# Fitting a nanobody to a bacterial C_GCAxxG_C_C family protein

The surface this nanobody covers is a stretch of loop and short helix with exposed backbone, flanked by leucines, aromatic rings and charged side chains. It belongs to a bacterial C_GCAxxG_C_C family protein.

Target sequence: MTKTEKALENFGNYNCCQVIINAFAEELNLNMDTALKISSGFGGGMTKAEVCGAVSGACMAISLKHGSADWENLESKEKVKKSVNKFMNEFIEKHGSCTCKGLLGYDKSTEEGAKIIKEKELGEKLCPGFIESAIKIAEDII

Starting nanobody: EVQLVESGGGVVQPGGSLRLSCVASRIFKSLDLMAWYRQTPGNQRDWLATIEDDEAIEYADSVKGRFTVSRDNAKNTVYLQMNSLRPEDTALYYCRDIEYEYWGQGTLVTVSS

Folding the sequences together gives this model.
């Protein structure tokens, strides 16, 4: 079973960020309980229809792979910056945007936007593709 | 096969107006959820407005009161009327079929004196 297939099985029970970080957590030796908790606030573009949870989850995974807790480790800082930029550029090139409002065409943080997204099933129709893209792009970087 | 073609871009002075058009191929059934975006070099495409079949419309705060989206279903066309244009409105403007992630090629709007 691919990472994409596993992530999509959990989508709906977990938000987009949770499914992405969960898909990489074992490979990156991240405690699963911690992974799901820290990512729980990133759904709905951090509740404000901003950066898509699939994007932020992928950036977290990239940071775990290439990051350093040592603020003086300049090589690690540069590697993370380059890796996140590569991910962001590829995702934006494919989908046009990295925000929930840009990706869905409605502001999910408003009552009206949330209602339309639910009625038109935009999350179900579009978000699986964003999750797949985020995982595939991140796999090439991690 | 689905194609979206934007037109109506051009050079206009600050305070001026332009009307953009987005024509969908006739194989494309109805224009259900259509949206306008704009992009400056090196940046993502910024959402501007979305229109439904019944002309229910949502605008980004940055363009409320200046831009109006409309549609002509008989022509499979969506319009963006842009008034009170400012230099910061200079961008490549795209239309999109939201549900299927189809994009047009864009039409350039330049606001300069």
């Amino acid at each position: 079973m691919t990472k994409t297939e596993k992530a999509l099985e959990n989508f709906g029970n977990y938000n987009c960020c949770q499914v992405i970080i969960n898909a990489f957590a074992e490979e990156l030796n991240l405690n699963m309980d911690t992974a799901l908790k820290i990512s729980s606030g990133f759904g709905g573009g951090m509740t404000k229809a901003e950066v898509c949870g699939a994007v932020s989850g992928a950036c977290m995974a990239i940071s775990l792979k290439h990051g350093s807790a040592d603020w003086e480790n300049l090589e690690s800082k540069e590697k993370v910056k380059k890796s996140v930029n590569k991910f962001m550029n590829e995702f934006i090139e494919k989908h046009g945007s990295c925000t929930c409002k840009g990706l869905l065409g409605y502001d999910k943080s408003t009552e009206e936007g949330a209602k339309i997204i639910k009625e038109k099933e935009l999350g179900e129709k579009l978000c699986p593709g964003f999750i797949e893209s985020a995982i595939k792009i991140a796999e090439d970087i991690i | 096969e689905v194609q979206l073609v934007e037109s109506g871009g051009g050079v206009v002075q600050p305070g001026g107006s332009l009307r953009l058009s987005c024509v969908a191929s006739r194989i494309f059934k109805s224009l259900d959820l259509m949206a306008w975006y704009r992009q400056t070099p090196g940046n993502q495409r910024d959402w501007l407005a979305t229109i439904e079949d019944d002309e229910a419309i949502e605008y980004a705060d940055s363009v409320k009161g200046r831009f109006t989206v409309s549609r002509d279903n008989a022509k499979n066309t969506v319009y963006l009327q842009m008034n009170s244009l400012r230099p910061e409105d200079t961008a490549l403007y795209y239309c999109r079929d939201i549900e299927y992630e189809y994009w047009g090629q864009g039409t350039l709007v330049t606001v300069s004196s």

All structures and outcomes here are computed predictions about the interface, not measurements. Residues are numbered sequentially along each chain, with no antibody numbering scheme.

At the start, the binder's framework residues Tyr37, Gln44, Arg45 and Trp47 hydrogen-bond to the target's backbone between Gly96 and Gly105, while its CDR loops reach target Tyr106, Lys120 and their neighbours. Each variant makes substitutions in the incumbent, the best binder design so far.

## Asp32Ser, Leu33Met, Thr50Glu and Glu52Thr

The binder's Asp32 forms a salt bridge with target Lys120, which Leu33 rests against and Glu52 grazes. Binder Thr50 hydrogen-bonds to the backbone of target Gly105. Are these substitutions tolerated without loss of affinity?

No, predicted affinity falls sharply. The variant has no reliable placement on the target, so its contacts cannot tell us why.

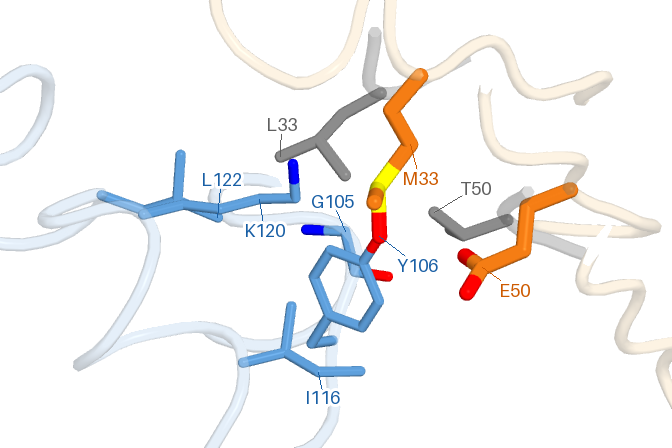
Leu33Met and Thr50Glu near target Gly105, Tyr106 and Lys120, with old side chains gray, new ones orange and target residues blue. Each close-up shows one of several predicted models, with close polar atoms joined by dashes; some don't hold up in repeat predictions, and the text doesn't count them.

## Leu33Ile, Ala56Arg, Glu58Asp and Ile98Val

Binder Leu33 lies against target Tyr106, Lys120 and Leu122, Glu58 against target Tyr106, and Ile98 against target Gly105 and Leu122. Binder Ala56 has no lasting partner. Is this variant an upgrade or a downgrade?

A predicted upgrade, and it becomes the incumbent. Ile33 and Asp58 keep the old contacts, while Val98 makes only light ones. Arg56 adds a salt bridge to target Glu119, a plausible source of the gain despite the like charge of target Lys120 nearby, though its effect is not isolated.

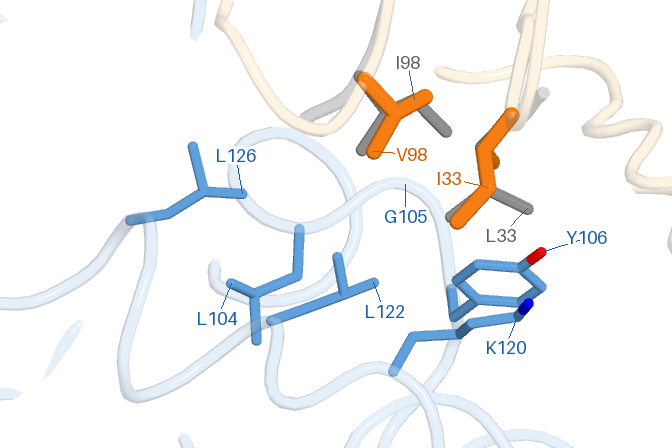
Leu33Ile and Ile98Val among target Leu104, Tyr106, Lys120 and Leu122.

## Thr50Asp, Glu52Tyr, Val98Tyr and Glu101Tyr

In the incumbent, Thr50 bonds to target Gly105, Glu52 pairs with target Lys120, Val98 skims the target's leucines, and Glu101 hydrogen-bonds to target His95. Suppose someone swapped in this aspartate and these tyrosines. Would that be an upgrade?

No, a large predicted downgrade, with no trustworthy bound structure. The bulky rings may crowd the interface while removing polar contacts.

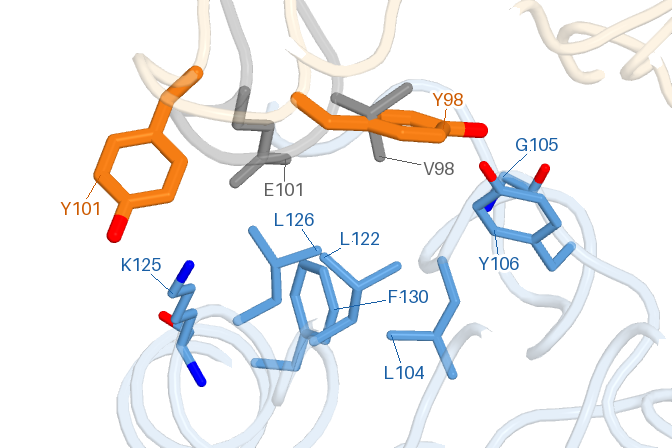
Glu101Tyr and Val98Tyr laid onto the earlier design's pose, near target Leu104, Leu126 and Phe130.

## Glu52Asp

Binder Glu52 lies along target Lys120 and forms a salt bridge with it. Aspartate carries the same charge on a chain one carbon shorter. Is the substitution harmful or helpful?

Helpful, according to the prediction, and it is carried forward. Asp52 still touches the lysine, but the salt bridge passes to binder Asp53, and binder Glu99 settles against target Lys125. The shorter chain may let its neighbour take over the pairing.

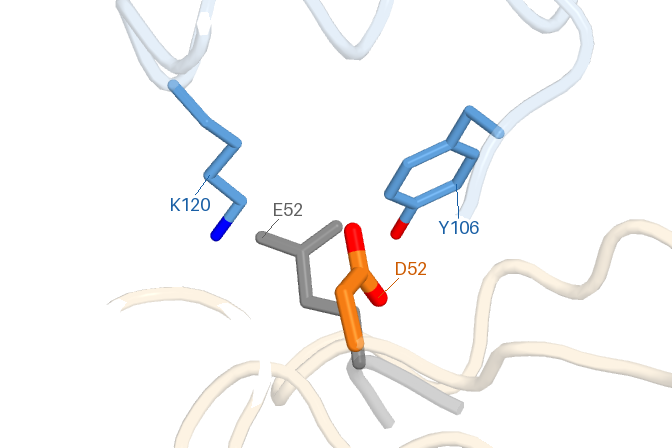
Glu52Asp beside target Tyr106 and Lys120.

## Glu101Asn

In the binder's CDR3, Glu101 hydrogen-bonds to target His95 and rests on target Leu126 and Phe130. Can asparagine replace it without loss of affinity?

No, predicted affinity drops. Asn101 only brushes those residues, suggesting that this shorter, neutral side chain cannot reproduce glutamate's reach and bonding.

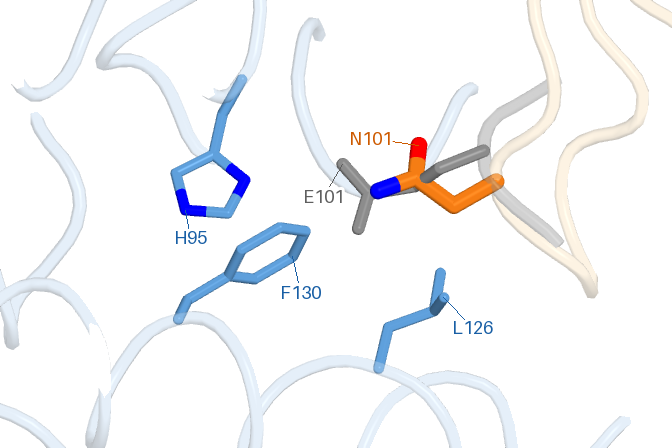
Glu101Asn beside target His95, Leu126 and Phe130.

## Ile33Phe, Thr50Gln, Asp52Glu and Glu99Ser

Binder Ile33 and Thr50 both meet target Tyr106, while Asp52 touches target Lys120 and Glu99 pairs with target Lys125. For binding, is this variant a step up or down?

A long step down in the prediction, which finds no dependable binding arrangement. Larger side chains at 33, 50 and 52 may overfill this region.

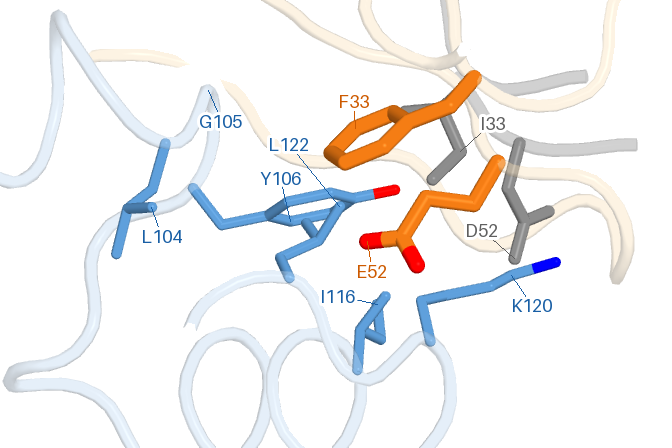
Ile33Phe and Asp52Glu laid onto the earlier design's pose, near target Tyr106, Lys120 and Leu122.

## Ile33Tyr, Asp58Thr, Arg96Lys and Val98Ile

Binder Ile33 and Asp58 contact target Tyr106, and Asp58 also bonds to the backbone of target Asp107. Binder Arg96 bonds to the backbone of target Gly102 and Leu103, and Val98 grazes target Leu104. Would swapping all four be an upgrade?

No, modelled binding is much weaker. Lys96 keeps the backbone bonds and Ile98 makes firmer contact, but Tyr33 loses target Tyr106 and Thr58 loses the backbone bond. Binder Gln44 also loosens its packing, so the damage may be spread across the interface.

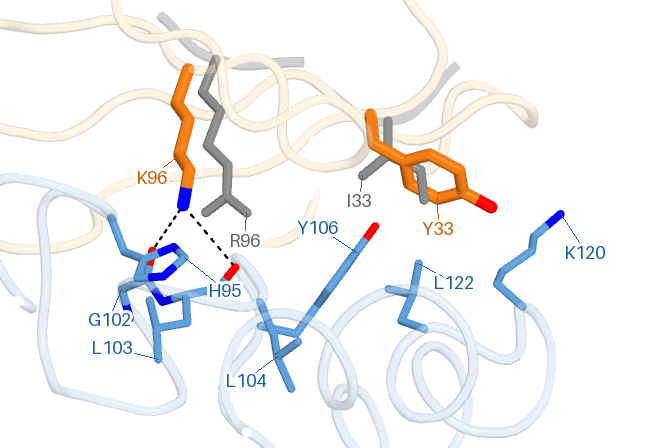
Arg96Lys and Ile33Tyr near target Gly102, Leu103, Tyr106 and Lys120.

## Asp32Glu, Thr50Leu, Ile51Val and Asp58Val

Binder Asp32 pairs with target Lys120, and Ile51 lightly touches target Tyr106. Thr50 and Asp58 bond to the target's backbone at Gly105 and Asp107, respectively. Are these substitutions harmful or helpful?

Very harmful, the prediction suggests. Leu50 still sits on target Gly105 and Tyr106, and Val58 meets target Glu112, but neither side chain can hydrogen-bond. Glu32 also drops the salt bridge. Together, these polar losses may explain the result.

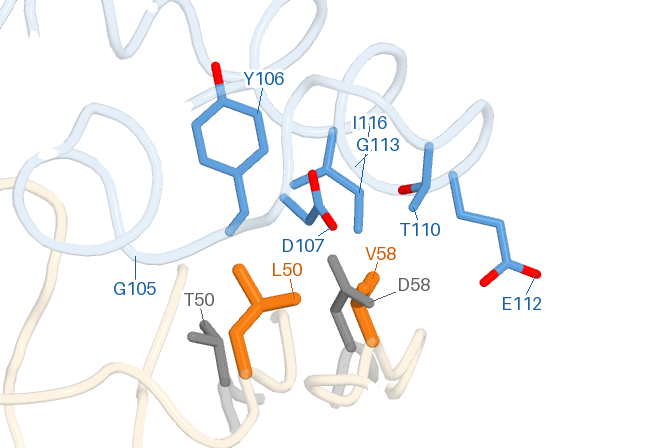
Asp58Val and Thr50Leu near target Gly105, Tyr106, Asp107 and Glu112.

## Glu99Leu

Binder Glu99 lies against target Lys125 and forms a salt bridge with it. Is leucine tolerated here?

Yes, with predicted affinity about unchanged, and the incumbent stays. Leu99 nestles against target Leu122 and Lys125, while binder Glu101 slips off target Phe130. New hydrophobic contact seems roughly to repay the losses.

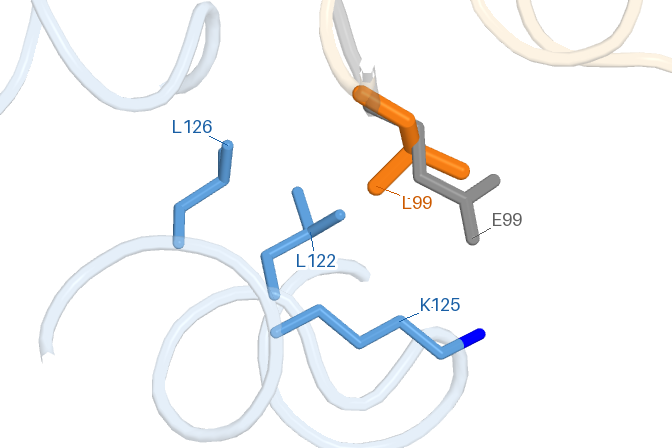
Glu99Leu beside target Leu122, Lys125 and Leu126.

## Thr50Phe, Asp53Asn, Arg56Lys and Glu101Ala

Each old binder residue has a polar partner: Thr50 has target Gly105, Asp53 target Lys120, Arg56 target Glu119, and Glu101 target His95. Is the variant an upgrade or a downgrade?

A severe predicted downgrade, without a credible docked structure. Phenylalanine and alanine cannot supply the old hydrogen bonds, and asparagine cannot form a salt bridge, so several anchors probably go at once.

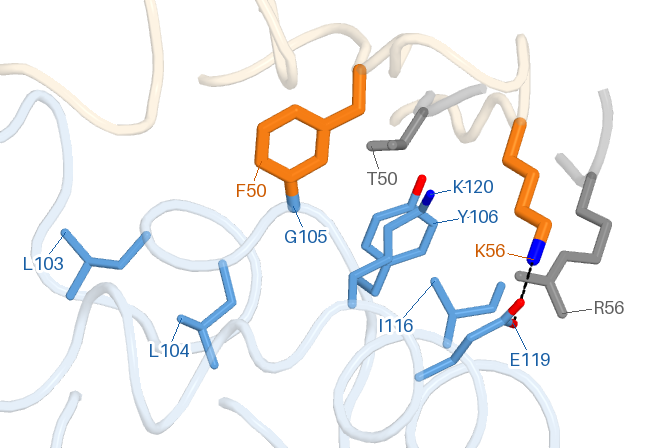
Arg56Lys and Thr50Phe near target Gly105, Tyr106 and Glu119.

## Ser30Arg, Asp32Glu, Glu99Leu and Glu101Asp

Binder Ser30 has no regular contact, Asp32 and Glu99 pair with target Lys120 and Lys125, and Glu101 bonds to target His95. Suppose all four were swapped. Would binding improve?

No, it is predicted to worsen greatly. Arg30 and Glu32 find no stable partner, and Leu99 and Asp101 only skim the target. Asp101 keeps the charge yet loses the hydrogen bond, hinting that length matters there.

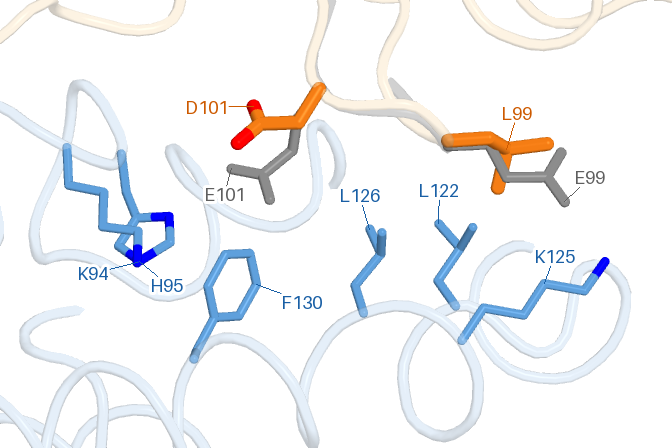
Glu99Leu and Glu101Asp near target His95, Lys125 and Phe130.

## Phe28Asp, Glu55Arg, Asp58Val and Glu99Leu

Binder Phe28 and Glu55 make no persistent contact. Asp58 touches target Tyr106 and bonds to the backbone of target Asp107, and Glu99 pairs with target Lys125. Is this combination harmful or helpful?

Very helpful in the prediction, and it becomes the incumbent. Val58 fits against target Tyr106 and Glu112, and Leu99 against target Leu122 and Lys125, while Asp28 and Arg55 remain unengaged.

Removing a negative charge near target Glu112 may help. However, Val58 also appeared in a poor variant alongside Thr50Leu, and Glu99Leu alone was neutral, so no single substitution can take the credit.

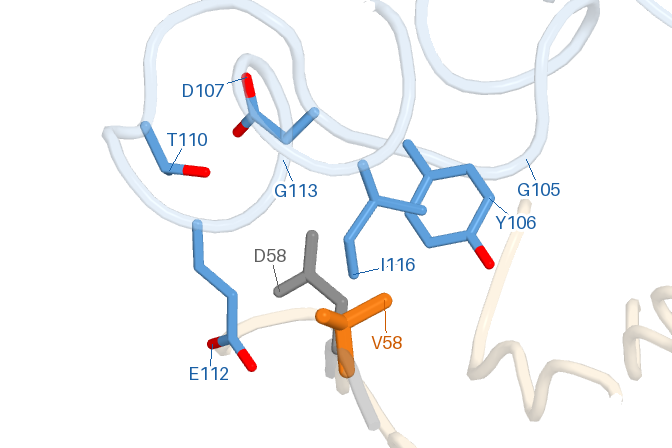
Asp58Val beside target Tyr106, Asp107 and Glu112.

## Ile33Pro, Asp52Gly, Arg56Lys and Leu99Ile

Binder Ile33 and Leu99 share target Leu122, and Asp52 now only grazes target Lys120. Arg56 lies on target Ile116 while pairing with target Glu119. Does affinity survive these substitutions?

No, much of the predicted affinity is lost. Pro33 gives up target Leu122, Ile99 scarcely reaches it, and Lys56 holds nothing steadily. Keeping a residue's charge or hydrophobicity may not suffice when its shape changes.

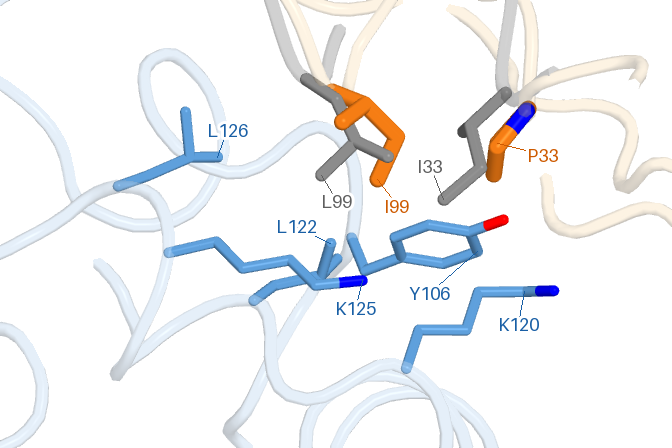
Ile33Pro and Leu99Ile near target Tyr106, Leu122 and Lys125.

## Asp52Glu, Arg56Gly, Val58Asp and Glu101Gln

Binder Asp52 brushes target Lys120, Arg56 pairs with target Glu119, Val58 meets target Tyr106 and Glu112, and Glu101 bonds to target His95. Is replacing them an upgrade or a downgrade?

A large computed downgrade. Glu52 gains a salt bridge to target Lys120 as binder Asp53 loses its own, and Gly56 and Asp58 make new hydrogen bonds. These apparently fail to offset the lost links to target Glu119 and His95, and binder Leu99's loss of target Lys125.

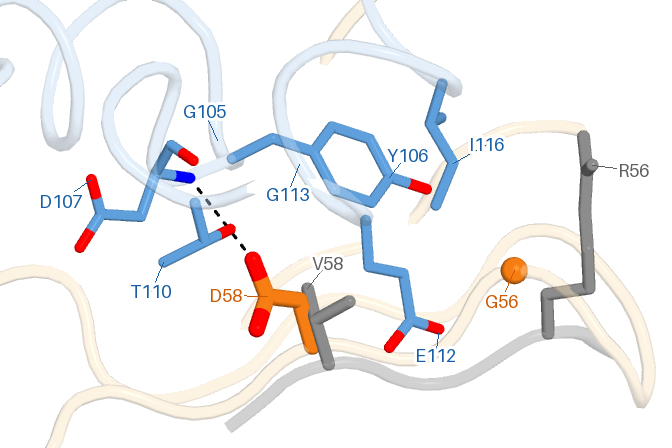
Val58Asp and Arg56Gly near target Tyr106, Asp107, Glu112 and Ile116.

## Ile33Tyr, Thr50Val, Ile57Ser and Val58Tyr

Binder Ile33, Thr50 and Val58 all contact target Tyr106, while Ile57 just reaches target Glu112. Would someone making these swaps get an upgrade?

No, a steep predicted downgrade, with the binder's position left uncertain. Valine resembles threonine in shape but lacks its hydroxyl, and the added rings may not fit around the target's tyrosine.

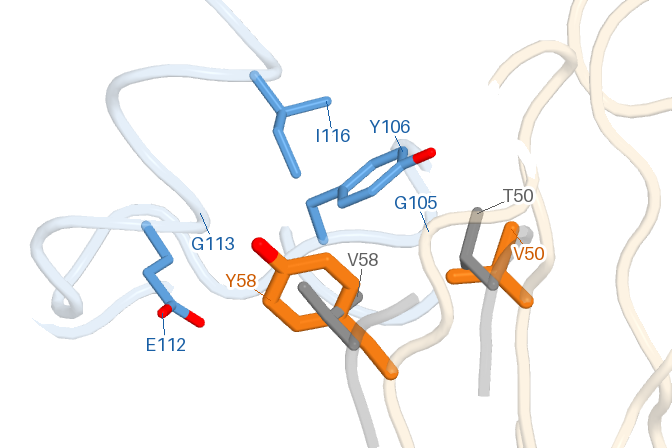
Val58Tyr and Thr50Val near target Gly105, Tyr106 and Glu112.

## Val58Glu, Val98Ile, Leu99Glu and Glu101Asn

Binder Val58 touches target Tyr106 and Glu112, Val98 skims target Leu104, Leu99 rests on target Leu122 and Lys125, and Glu101 bonds to target His95. Do the substitutions harm or help?

They harm predicted binding. Ile98 packs more closely and Glu99 restores the salt bridge to target Lys125, but Glu58 sits near the like charge of target Glu112 and Asn101 loses the hydrogen bond. Those costs probably outweigh the gains.

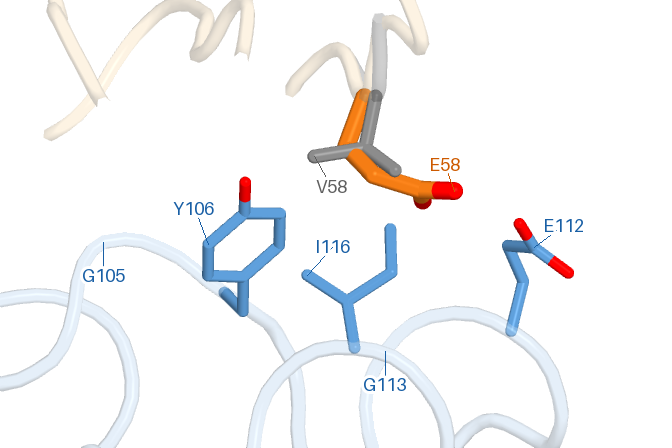
Val58Glu beside target Tyr106 and Glu112.

## Ser30Arg, Asp54Arg, Val58Asp and Glu101Asn

Binder Ser30 has no steady partner, and Asp54 grazes target Lys120. Val58 meets target Tyr106 and Glu112, and Glu101 meets target His95 and Phe130. Is this set tolerated without loss of affinity?

No, computed affinity falls a long way. Arg54 pairs with target Glu119, and Asp58 and Asn101 bond to target backbone, but the binder shifts and its Gln44 lets go of target Ser97. The new bonds seem to come at the expense of the overall fit.

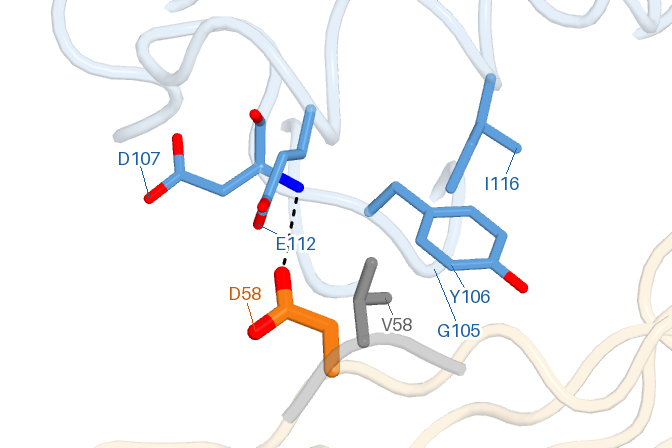
Val58Asp near target Tyr106, Asp107 and Glu112.

## What this target wants

The best design, predicted to bind far better than the start, carries Phe28Asp, Leu33Ile, Glu52Asp, Glu55Arg, Ala56Arg, Glu58Val, Ile98Val and Glu99Leu.

Final nanobody: EVQLVESGGGVVQPGGSLRLSCVASRIDKSLDIMAWYRQTPGNQRDWLATIDDDRRIVYADSVKGRFTVSRDNAKNTVYLQMNSLRPEDTALYYCRDVLYEYWGQGTLVTVSS

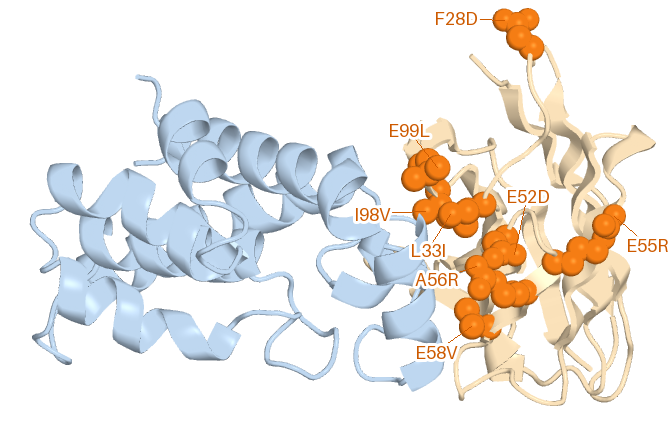
The whole final complex, with the target pale blue, the binder pale orange and side chains that differ from the start as orange spheres.

The predictions favor a binder that hydrogen-bonds to the target's exposed backbone through its own Tyr37, Gln44, Arg45, Trp47, Thr50 and Arg96. The first four were never varied. Every variant replacing the small, polar Thr50 fares far worse, although each also carries other substitutions.

Around these anchors, they favor moderately sized aliphatic side chains: binder Ile33 and Val58 against target Tyr106, and Leu99 against target Leu122, though glutamate at 99 does about as well when compared alone. The preferred polar arrangement has a short Asp52, Asp53 paired with target Lys120, Arg56 paired with target Glu119, and a full-length Glu101 reaching target His95.

The clearest thing to avoid is asparagine at binder position 101. Less directly, the combined variants argue against aromatic rings or proline at 33, replacing Arg56, and returning an acid to position 58 beside target Glu112.